# Nanobody substitutions at the surface of ribosomal protein bS6

The target is small ribosomal subunit protein bS6 from Lactobacillus acetotolerans.

Target sequence: MATTKYEITYIIKPDVDEESKKAIVDKYDKVIADNDGTMVESKDWGKRHFAYEIDKYREGVYHIMTFTADNVKAVNEFDRLSKIDNAVLRSMTVKLDK

Starting nanobody, numbered sequentially along the chain: QVQLQESGGGLVQPGGSLRLSCTASESLSNFLLMGWYRQISGKERELVARINFVFDFIDYSDSVKGRFTITRDNTKNTVYLQMNSLKRGDTAVYYCNAIYMDGGKQKNIWGQGTQVTVSS

Folding the sequences together gives this model.
């Protein structure tokens, strides 16, 4: 069984208040844990300005989760939930070296 | 397959500067992430600086913020790491790393590494 390291970067709308931002981060940290992922790091990268407009926004709050998993359940569940989450503008998942 | 060619390492005194280069054998247009990791003797490889080409932001480790700067030159398929105010604790093998898309698949590639030694 090979353990794979994943990194998910996702962007939260800038007009979400701090309490709601914390709830969103906690939600996705739990999604990883509940779906066979082991969190290595979950880090707030703060608000950043975009080079171009995304869905009428010119900035967003970046969050990066690094975790390990033996399967794709956590990645797939994150992808499903984040795509229907109105607070999430964009995400990107990469597979890091073991 | 894309290859990464590193250069610019060497010996430098504390407080000095070095500039590392990493040139890809192909255009950076399909790259997702490109940057530098380092391995300090006896430790695991750690992130130093990395450009996210998709979201256009730069990730620096806390230990190098304010001292190191990563930049790119797309016309030369090259990223640079300017290392200023070097400390003995920066002594390591520095590895260029890139993650890029090839035919719908992610590829993760590494350079051969270049030694940086900070010593008086």
């Amino acid at each position: 069984m090979a353990t794979t390291k994943y990194e998910i970067t996702y962007i939260i709308k800038p007009d979400v208040d701090e309490e709601s931002k914390k709830a969103i981060v906690d939600k996705y940290d739990k999604v990883i844990a509940d779906n066979d992922g082991t969190m290595v790091e979950s880090k707030d990268w703060g608000k950043r300005h975009f080079a171009y407009e995304i869905d009428k926004y010119r900035e967003g709050v970046y969050h990066i989760m690094t975790f390990t998993a033996d399967n794709v359940k956590a990645v797939n569940e994150f992808d499903r939930l984040s795509k229907i989450d109105n607070a999430v503008l964009r995400s990107m998942t990469v597979k890091l070296d073991k | 397959q894309v290859q990464l060619q590193e250069s610019g390492g060497g010996l430098v005194q504390p407080g000095g500067s070095l500039r590392l280069s990493c040139t890809a054998s192909e255009s950076l247009s399909n790259f997702l992430l490109m940057g530098w990791y380092r391995q300090i003797s006896g430790k695991e490889r750690e992130l130093v600086a990395r450009i996210n080409f998709v979201f256009d932001f730069i990730d620096y480790s806390d230990s190098v913020k304010g001292r190191f700067t990563i930049t790119r030159d797309n016309t030369k398929n090259t990223v640079y790491l300017q290392m200023n105010s070097l400390k003995r604790g920066d002594t390591a093998v520095y590895y260029c790393n890139a993650i890029y898309m090839d035919g719908g698949k992610q590829k993760n590639i590494w350079g051969q590494g270049t030694q940086v030694t900070v010593s008086s």

However plausible, all the structures and binding effects here are computed predictions, not measurements.

## CDR2 and the target's strands

If Leu33Phe+Val54Ser+Phe55Leu is made, the nanobody is predicted to bind far worse. In the starting design, Leu33 in CDR1 rests on target Val94 and Val54 in CDR2 on target Met92, while Phe55 covers target Thr9, Ile11, Tyr62, Arg90, Ser91 and Met92. The mutant has no reliable pose. Shrinking the ring and making its neighbour polar plausibly weakens this largely hydrophobic packing.

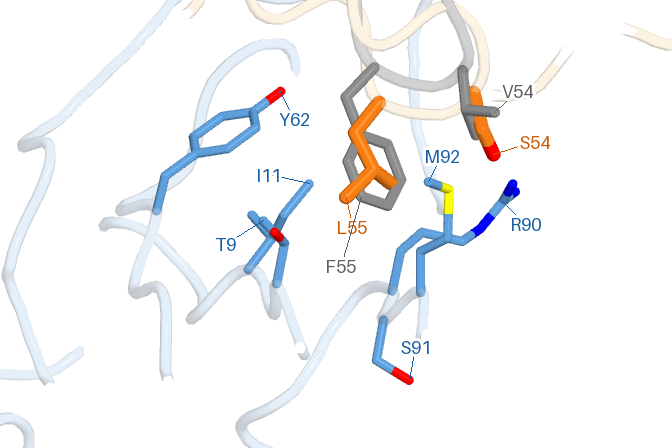
Phe55Leu and Val54Ser near target Ile11, Tyr62 and Met92, with old side chains gray, new ones orange and target residues blue. In every panel, a dashed line is a polar contact in that particular model; the text follows the consensus of the predictions, so the two can differ.

The Ser29Asp+Phe57Leu mutant is expected to bind more tightly than the starting design, and becomes the current lead. Position 29 in CDR1 makes no steady contact before or after. In CDR2, Leu57 keeps phenylalanine's packing on target Arg48 and Tyr62 but trades target Ile64 for Trp45, while binder Gln106 leaves target Val94. A compact, branched side chain may fit better here, although neither substitution is tested separately.

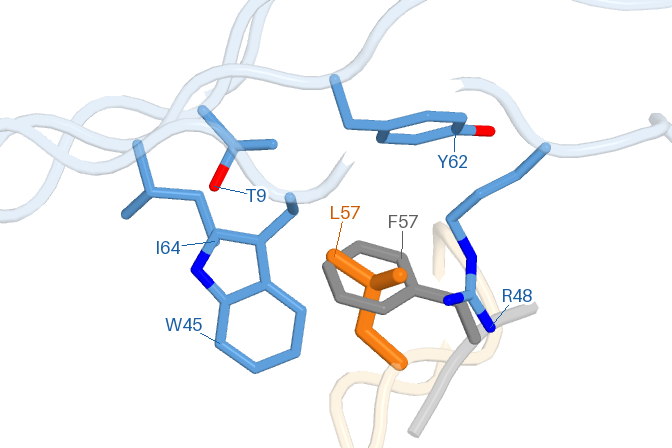
Phe57Leu among target Trp45, Arg48, Tyr62 and Ile64.

Arg50Tyr+Leu57Tyr+Asp59Trp greatly destabilizes the modelled complex. Binder Arg50, in CDR2, forms a salt bridge with target Glu7, which tyrosine replaces with a hydrogen bond and packing. Tyr57 also bonds to that glutamate and packs on target Thr9, Trp45 and Ile64, leaving Arg48 and Tyr62. Trp59 gives up aspartate's contact with target Trp45 and only grazes Glu41. The new hydrogen bonds apparently cannot repay the lost charge pair and packing.

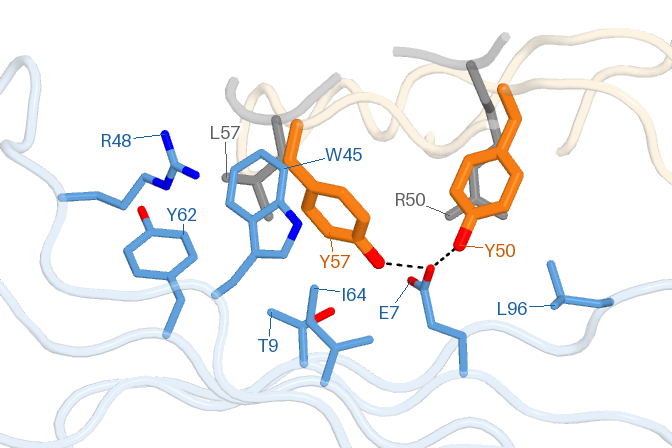
Leu57Tyr and Arg50Tyr near target Glu7, Trp45, Arg48 and Tyr62.

With Leu57Tyr+Asp59Pro, predicted binding is far worse than for the current lead. Tyr57 now hydrogen-bonds to target Thr9 and keeps Tyr62, but loses Trp45 and Arg48. Pro59 still touches target Trp45. The displaced ring or proline's backbone restriction could be responsible.

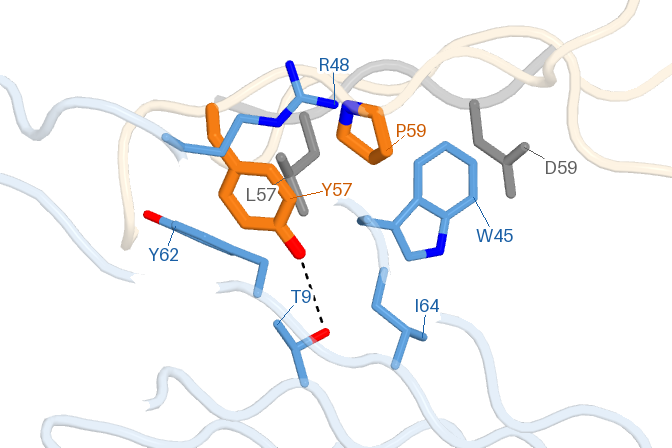
Leu57Tyr and Asp59Pro beside target Thr9, Trp45 and Tyr62.

The Arg50His+Phe55Tyr+Leu57Gln mutant is expected to bind far less tightly, and its placement is uncertain. Histidine is shorter than arginine and mostly neutral, so it is a poor stand-in opposite target Glu7. Glutamine brings a polar amide to where leucine packs against aromatic rings. Either could mask whatever Tyr55 contributes.

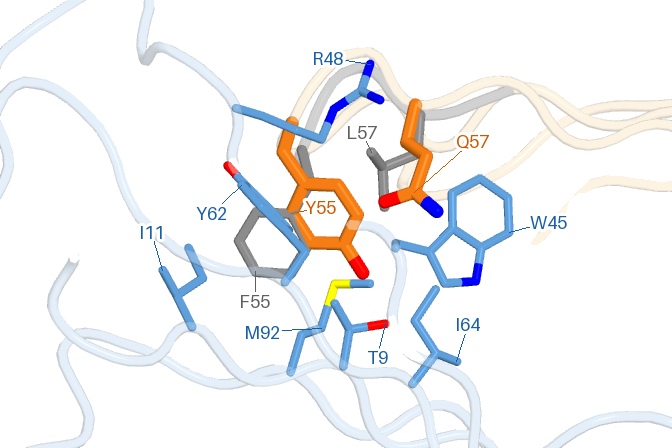
Phe55Tyr and Leu57Gln, laid onto the earlier pose, near target Trp45, Tyr62 and Met92.

## CDR1, CDR2 and the surface around target Glu7

Leu33Tyr+Phe55Tyr+Ile58Leu stabilizes the modelled complex, and all three substitutions enter the current lead. Where Leu33 touches only target Val94, Tyr33 packs on Glu7, Val94 and Leu96 and hydrogen-bonds to Glu7. A ring tipped with a hydroxyl suits hydrophobic surface bordering a carboxylate.

Tyr55 retains target Thr9, Ile11, Tyr62 and Met92 but leaves Arg90, and position 58 merely brushes target Trp45 either way. Binder Gln106 loses its bond to the target Thr93 backbone and gains packing on Lys95. Tyr33 is the most visible addition, but its share of the gain is not isolated.

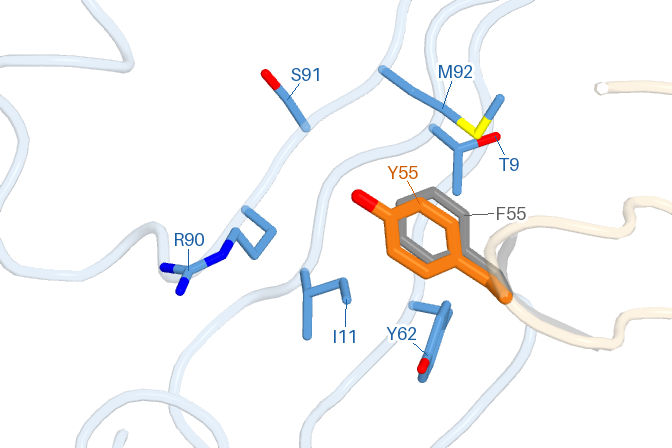
Phe55Tyr among target Thr9, Ile11, Tyr62 and Met92.

If Leu57Pro+Leu58Phe+Asn108Gly is introduced, the nanobody is predicted to bind far worse, with no dependable pose. Proline may distort CDR2 where leucine meets target Trp45, Arg48 and Tyr62, and the adjacent phenylalanine adds bulk. In CDR3, glycine removes the Asn108 side chain, which hydrogen-bonds to target Asp97.

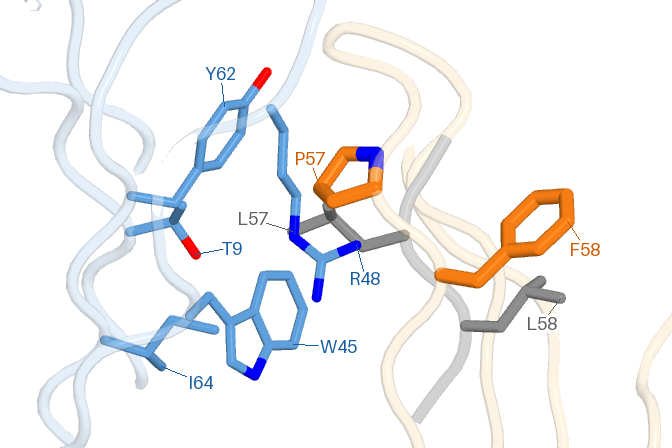
Leu57Pro and Leu58Phe near target Trp45, Arg48 and Tyr62.

The Leu32Ile+Tyr33Arg+Arg50Tyr mutant is expected to bind much less tightly than the current lead. Ile32 in CDR1 preserves leucine's contact with target Met92. The other two positions swap roles: Arg33 forms the salt bridge with target Glu7 and Tyr50 supplies the hydrogen bond. Position 33 keeps target Leu96 but no longer packs on Glu7 or Val94. Even with a new salt bridge from binder Asp59 to target Lys43, the exchange does not pay, suggesting that the placement of each group matters.

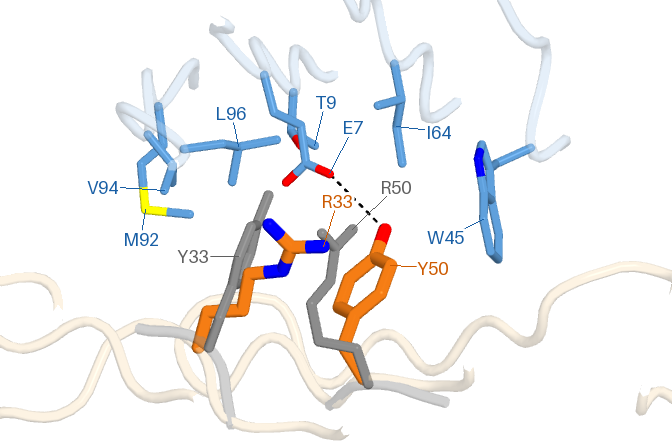
Tyr33Arg and Arg50Tyr around target Glu7, Val94 and Leu96.

Leu32Pro+Tyr33Ile strongly destabilizes the predicted complex, leaving the binding mode unresolved. Isoleucine lacks the hydroxyl that reaches target Glu7. Proline replaces the leucine resting on target Met92 and may reshape CDR1.

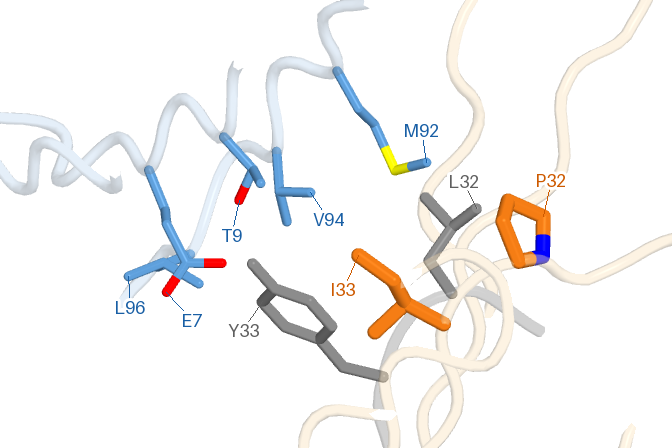
Tyr33Ile and Leu32Pro near target Glu7, Met92 and Val94.

With Tyr33Arg+Val54Ile+Leu57Phe, computed binding is far worse, and no trustworthy pose emerges. Arginine again removes the ring lying on target Val94, this time placing a second positive charge near binder Arg50. Ile54 adds bulk beside target Met92. Phe57 is compatible with a pose in the starting design, so it is unlikely to be the whole explanation.

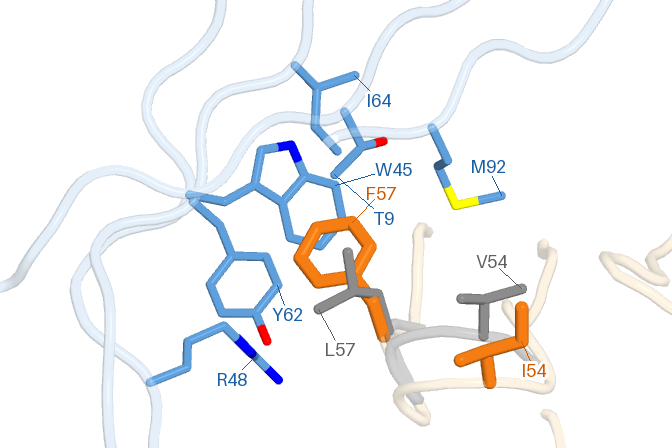
Leu57Phe and Val54Ile, laid onto the earlier pose, near target Trp45, Tyr62 and Met92.

The Tyr33Glu+Val54Ile+Tyr55Gln mutant is expected to bind far more weakly and cannot be placed with confidence. Both tyrosines disappear together. Glu33 would face target Glu7 with a like charge, and Gln55 offers a flexible amide where a ring covers target Ile11 and Tyr62.

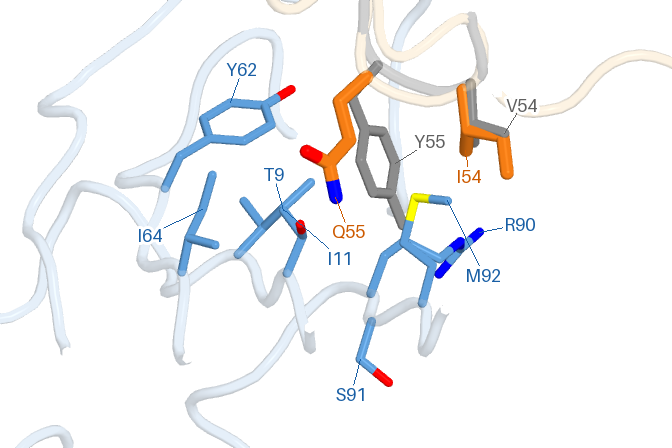
Tyr55Gln and Val54Ile, laid onto the earlier pose, near target Ile11, Tyr62 and Met92.

Tyr33Asn+Leu57Ser sharply destabilizes the modelled complex, and the pose becomes uncertain. Asparagine can donate hydrogen bonds but is probably too short to reproduce tyrosine's reach to target Glu7 and Leu96. Serine offers little nonpolar surface to target Trp45 and Tyr62.

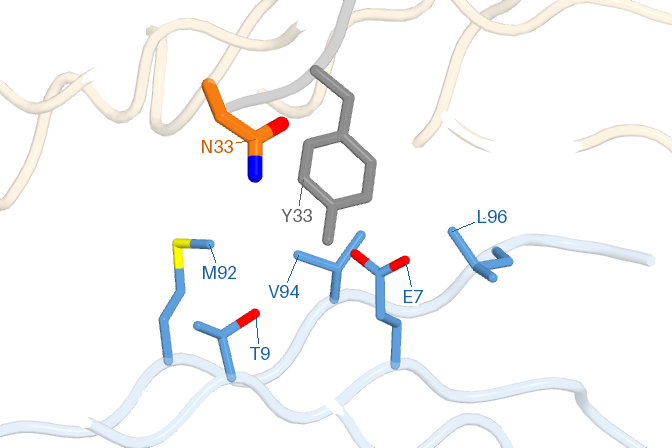
Tyr33Asn near target Glu7, Val94 and Leu96.

## Binder position 55, the patch at target Met92 and their flanks

If Tyr33Asn+Tyr55Met+Gln106Val is made, predicted binding is far worse, without a well-defined pose. Besides shortening position 33, the mutant replaces the flat ring on target Met92 and Tyr62 with a flexible chain. In CDR3, valine lacks the amide with which Gln106 can hydrogen-bond to the target Lys95 backbone. Any of these losses may contribute.

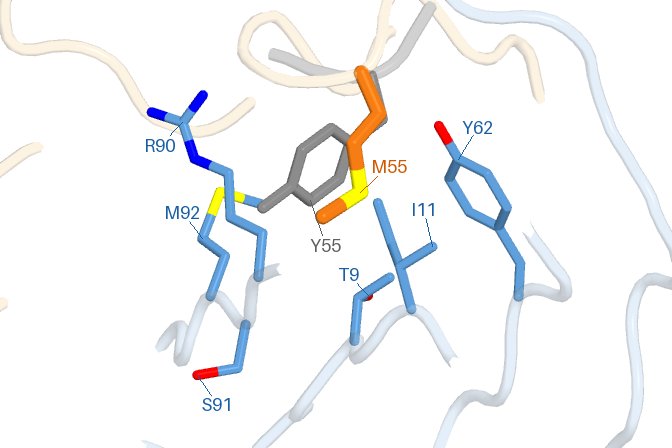
Tyr55Met beside target Ile11, Tyr62 and Met92.

The Val54Ile+Tyr55Ala+Asp59Glu mutant is expected to bind less tightly than the current lead, though the drop is smaller than for the preceding mutant. Ala55 keeps only target Tyr62 from the ring's packing and gains a backbone hydrogen bond to target Arg48. Ile54 reaches target Thr9 as well as Met92, perhaps partly filling the vacancy. Glu59 leaves target Trp45 and approaches the like charge of Glu7, while binder Leu57 loses target Tyr62. Thus a pose can survive without a ring at 55.

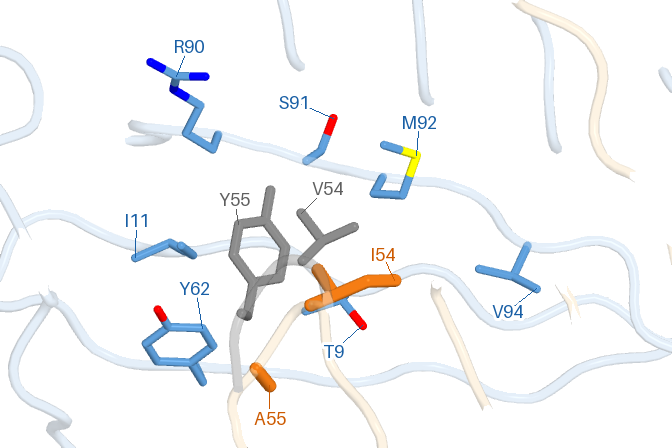
Tyr55Ala and Val54Ile near target Thr9, Tyr62 and Met92.

Tyr33Lys+Leu57Tyr greatly destabilizes the computed complex, for which no convincing pose is found. Lysine could in principle pair with target Glu7, but it lacks the ring that packs on target Val94 and Leu96. Tyrosine at 57 again accompanies a large loss, consistent with a poor fit beside target Trp45 and Arg48.

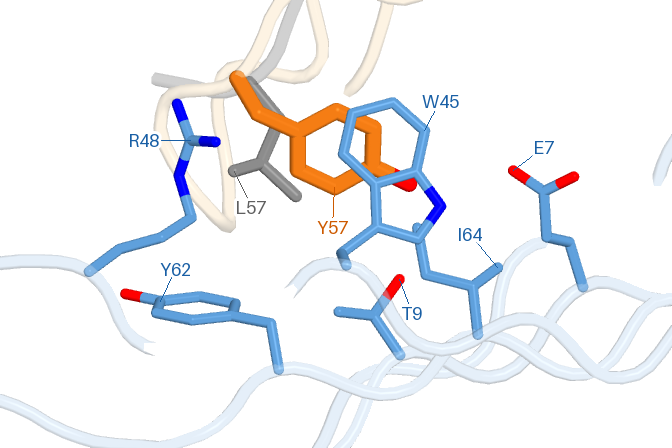
Leu57Tyr, laid onto the earlier pose, near target Trp45, Arg48 and Tyr62.

With Leu32Lys+Met34Val+Tyr55Phe, the nanobody is predicted to bind far worse. Lys32 loses leucine's contact with target Met92, and position 34 has no steady target contact in either form. Phe55 sits on target Arg90, Ser91 and Met92, away from Thr9, Ile11 and Tyr62, while binder Tyr33 moves from target Leu96 to Met92. Since Phe55 covers the broader patch in earlier leads, the CDR1 substitutions may be shifting the pose.

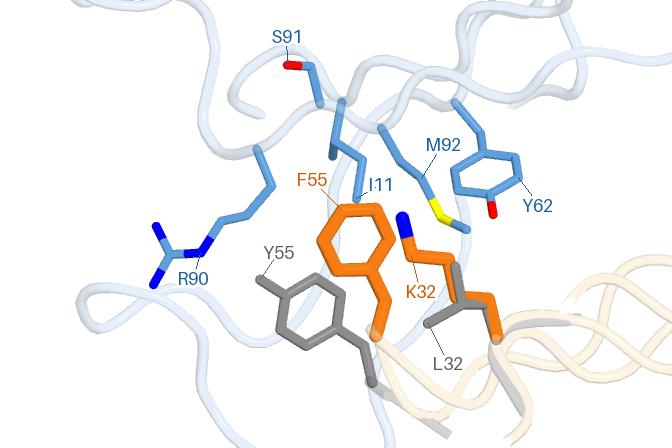
Tyr55Phe and Leu32Lys near target Arg90, Ser91 and Met92, with the old binder laid onto the new pose.

The Arg50Asn+Tyr55Ser+Asn108Gly mutant is expected to bind much less tightly and has no credible pose. It removes the charge facing target Glu7, the ring covering target Ile11 and Met92, and the amide bonded to target Asp97. With three separate sites disturbed, their costs cannot be told apart.

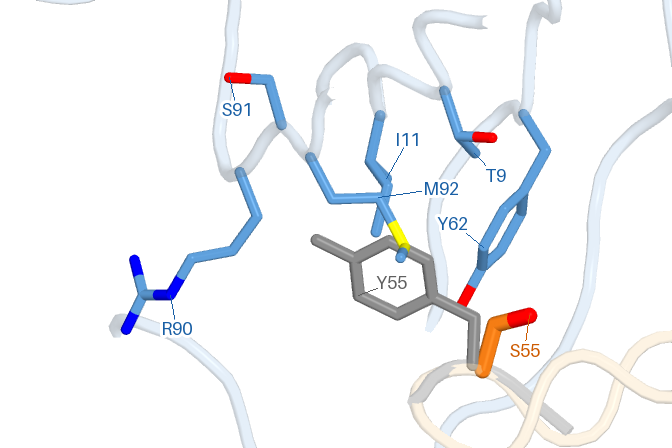
Tyr55Ser near target Ile11, Tyr62 and Met92.

## CDR3 and the edges of the interface

Tyr33Leu+Leu58Pro+Asn108His strongly destabilizes the modelled complex, and its arrangement is left in doubt. Restoring Leu33 forfeits the hydrogen bond to target Glu7, although earlier leads hold a pose with that residue. Proline may bend the backbone next to binder Leu57, and histidine may not reproduce asparagine's bond to target Asp97.

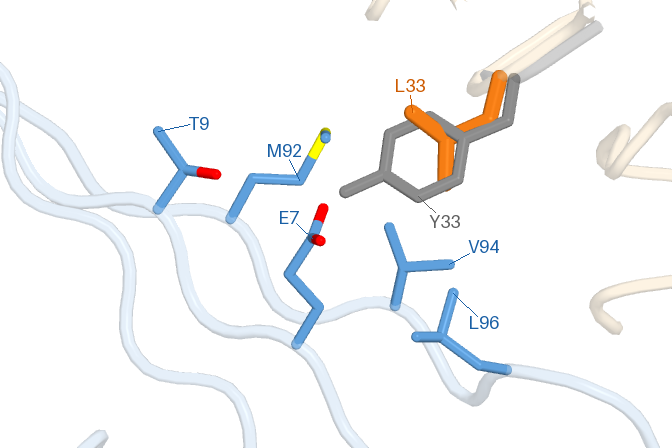
Tyr33Leu near target Glu7, Val94 and Leu96.

If Phe53Met+Met101Glu+Gly103Ser is introduced, the nanobody is predicted to bind better, and this mutant becomes the current lead. Neither position 53 in CDR2 nor 101 and 103 in CDR3 steadily touches the target, before or after. Nearby, binder Ile99 gains target Leu96, and binder Gln106 exchanges packing on target Lys95 for a hydrogen bond to the Thr93 backbone. An indirect effect on loop shape is possible, but direct contacts do not explain the gain.

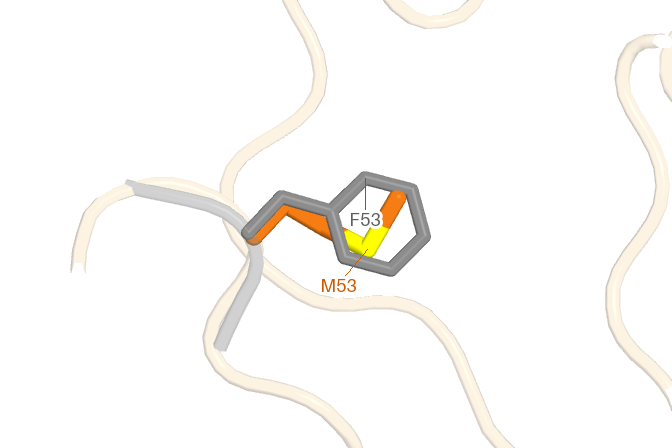
Phe53Met, with no target residue close enough to be drawn.

## What bS6 asks of a binder

The best design overall carries Ser29Asp+Leu33Tyr+Phe53Met+Phe55Tyr+Phe57Leu+Ile58Leu+Met101Glu+Gly103Ser. Its modelled interface is confident, and it is predicted to bind far better than the starting nanobody.

Final sequence: QVQLQESGGGLVQPGGSLRLSCTASESLDNFLYMGWYRQISGKERELVARINMVYDLLDYSDSVKGRFTITRDNTKNTVYLQMNSLKRGDTAVYYCNAIYEDSGKQKNIWGQGTQVTVSS

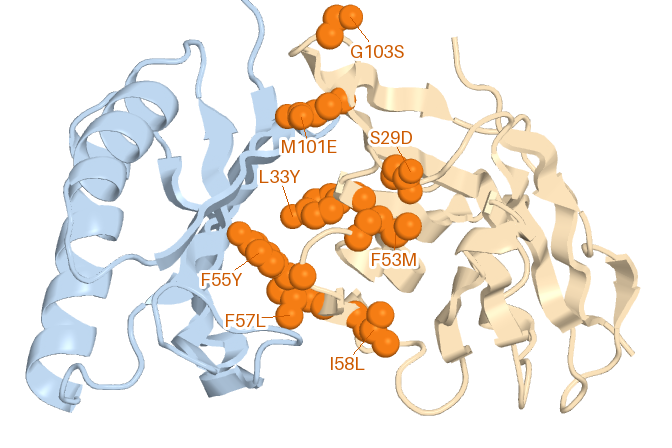
The whole final complex, with the target pale blue, the binder pale orange and side chains that differ from the start as orange spheres.

The predictions favor a binder that covers the target's strands with hydrophobic side chains while satisfying target Glu7. Binder Arg50 supplies the salt bridge to that glutamate, and binder Tyr33 supplies a hydrogen bond together with a ring over target Val94 and Leu96.

At binder position 55, the favored residue is aromatic, with tyrosine spanning target Thr9, Ile11, Tyr62 and Met92. Binder Leu32 and Val54 add nonpolar packing on target Met92. Position 57 does best with a medium-sized aliphatic residue, leucine, against target Trp45, Arg48 and Tyr62. In CDR3, hydrophobic Ile99 covers target Val94 and Leu96, while polar Gln106 bonds to the target backbone at Thr93 and Lys95.

The predictions disfavor removing Arg50, putting charged or short residues at binder position 33, giving up the ring at 55, placing tyrosine or small polar residues at 57, and introducing proline into these loops. Extra acidic groups near target Glu7 also look unhelpful. Because every mutant combines substitutions, these preferences are inferences from recurring patterns.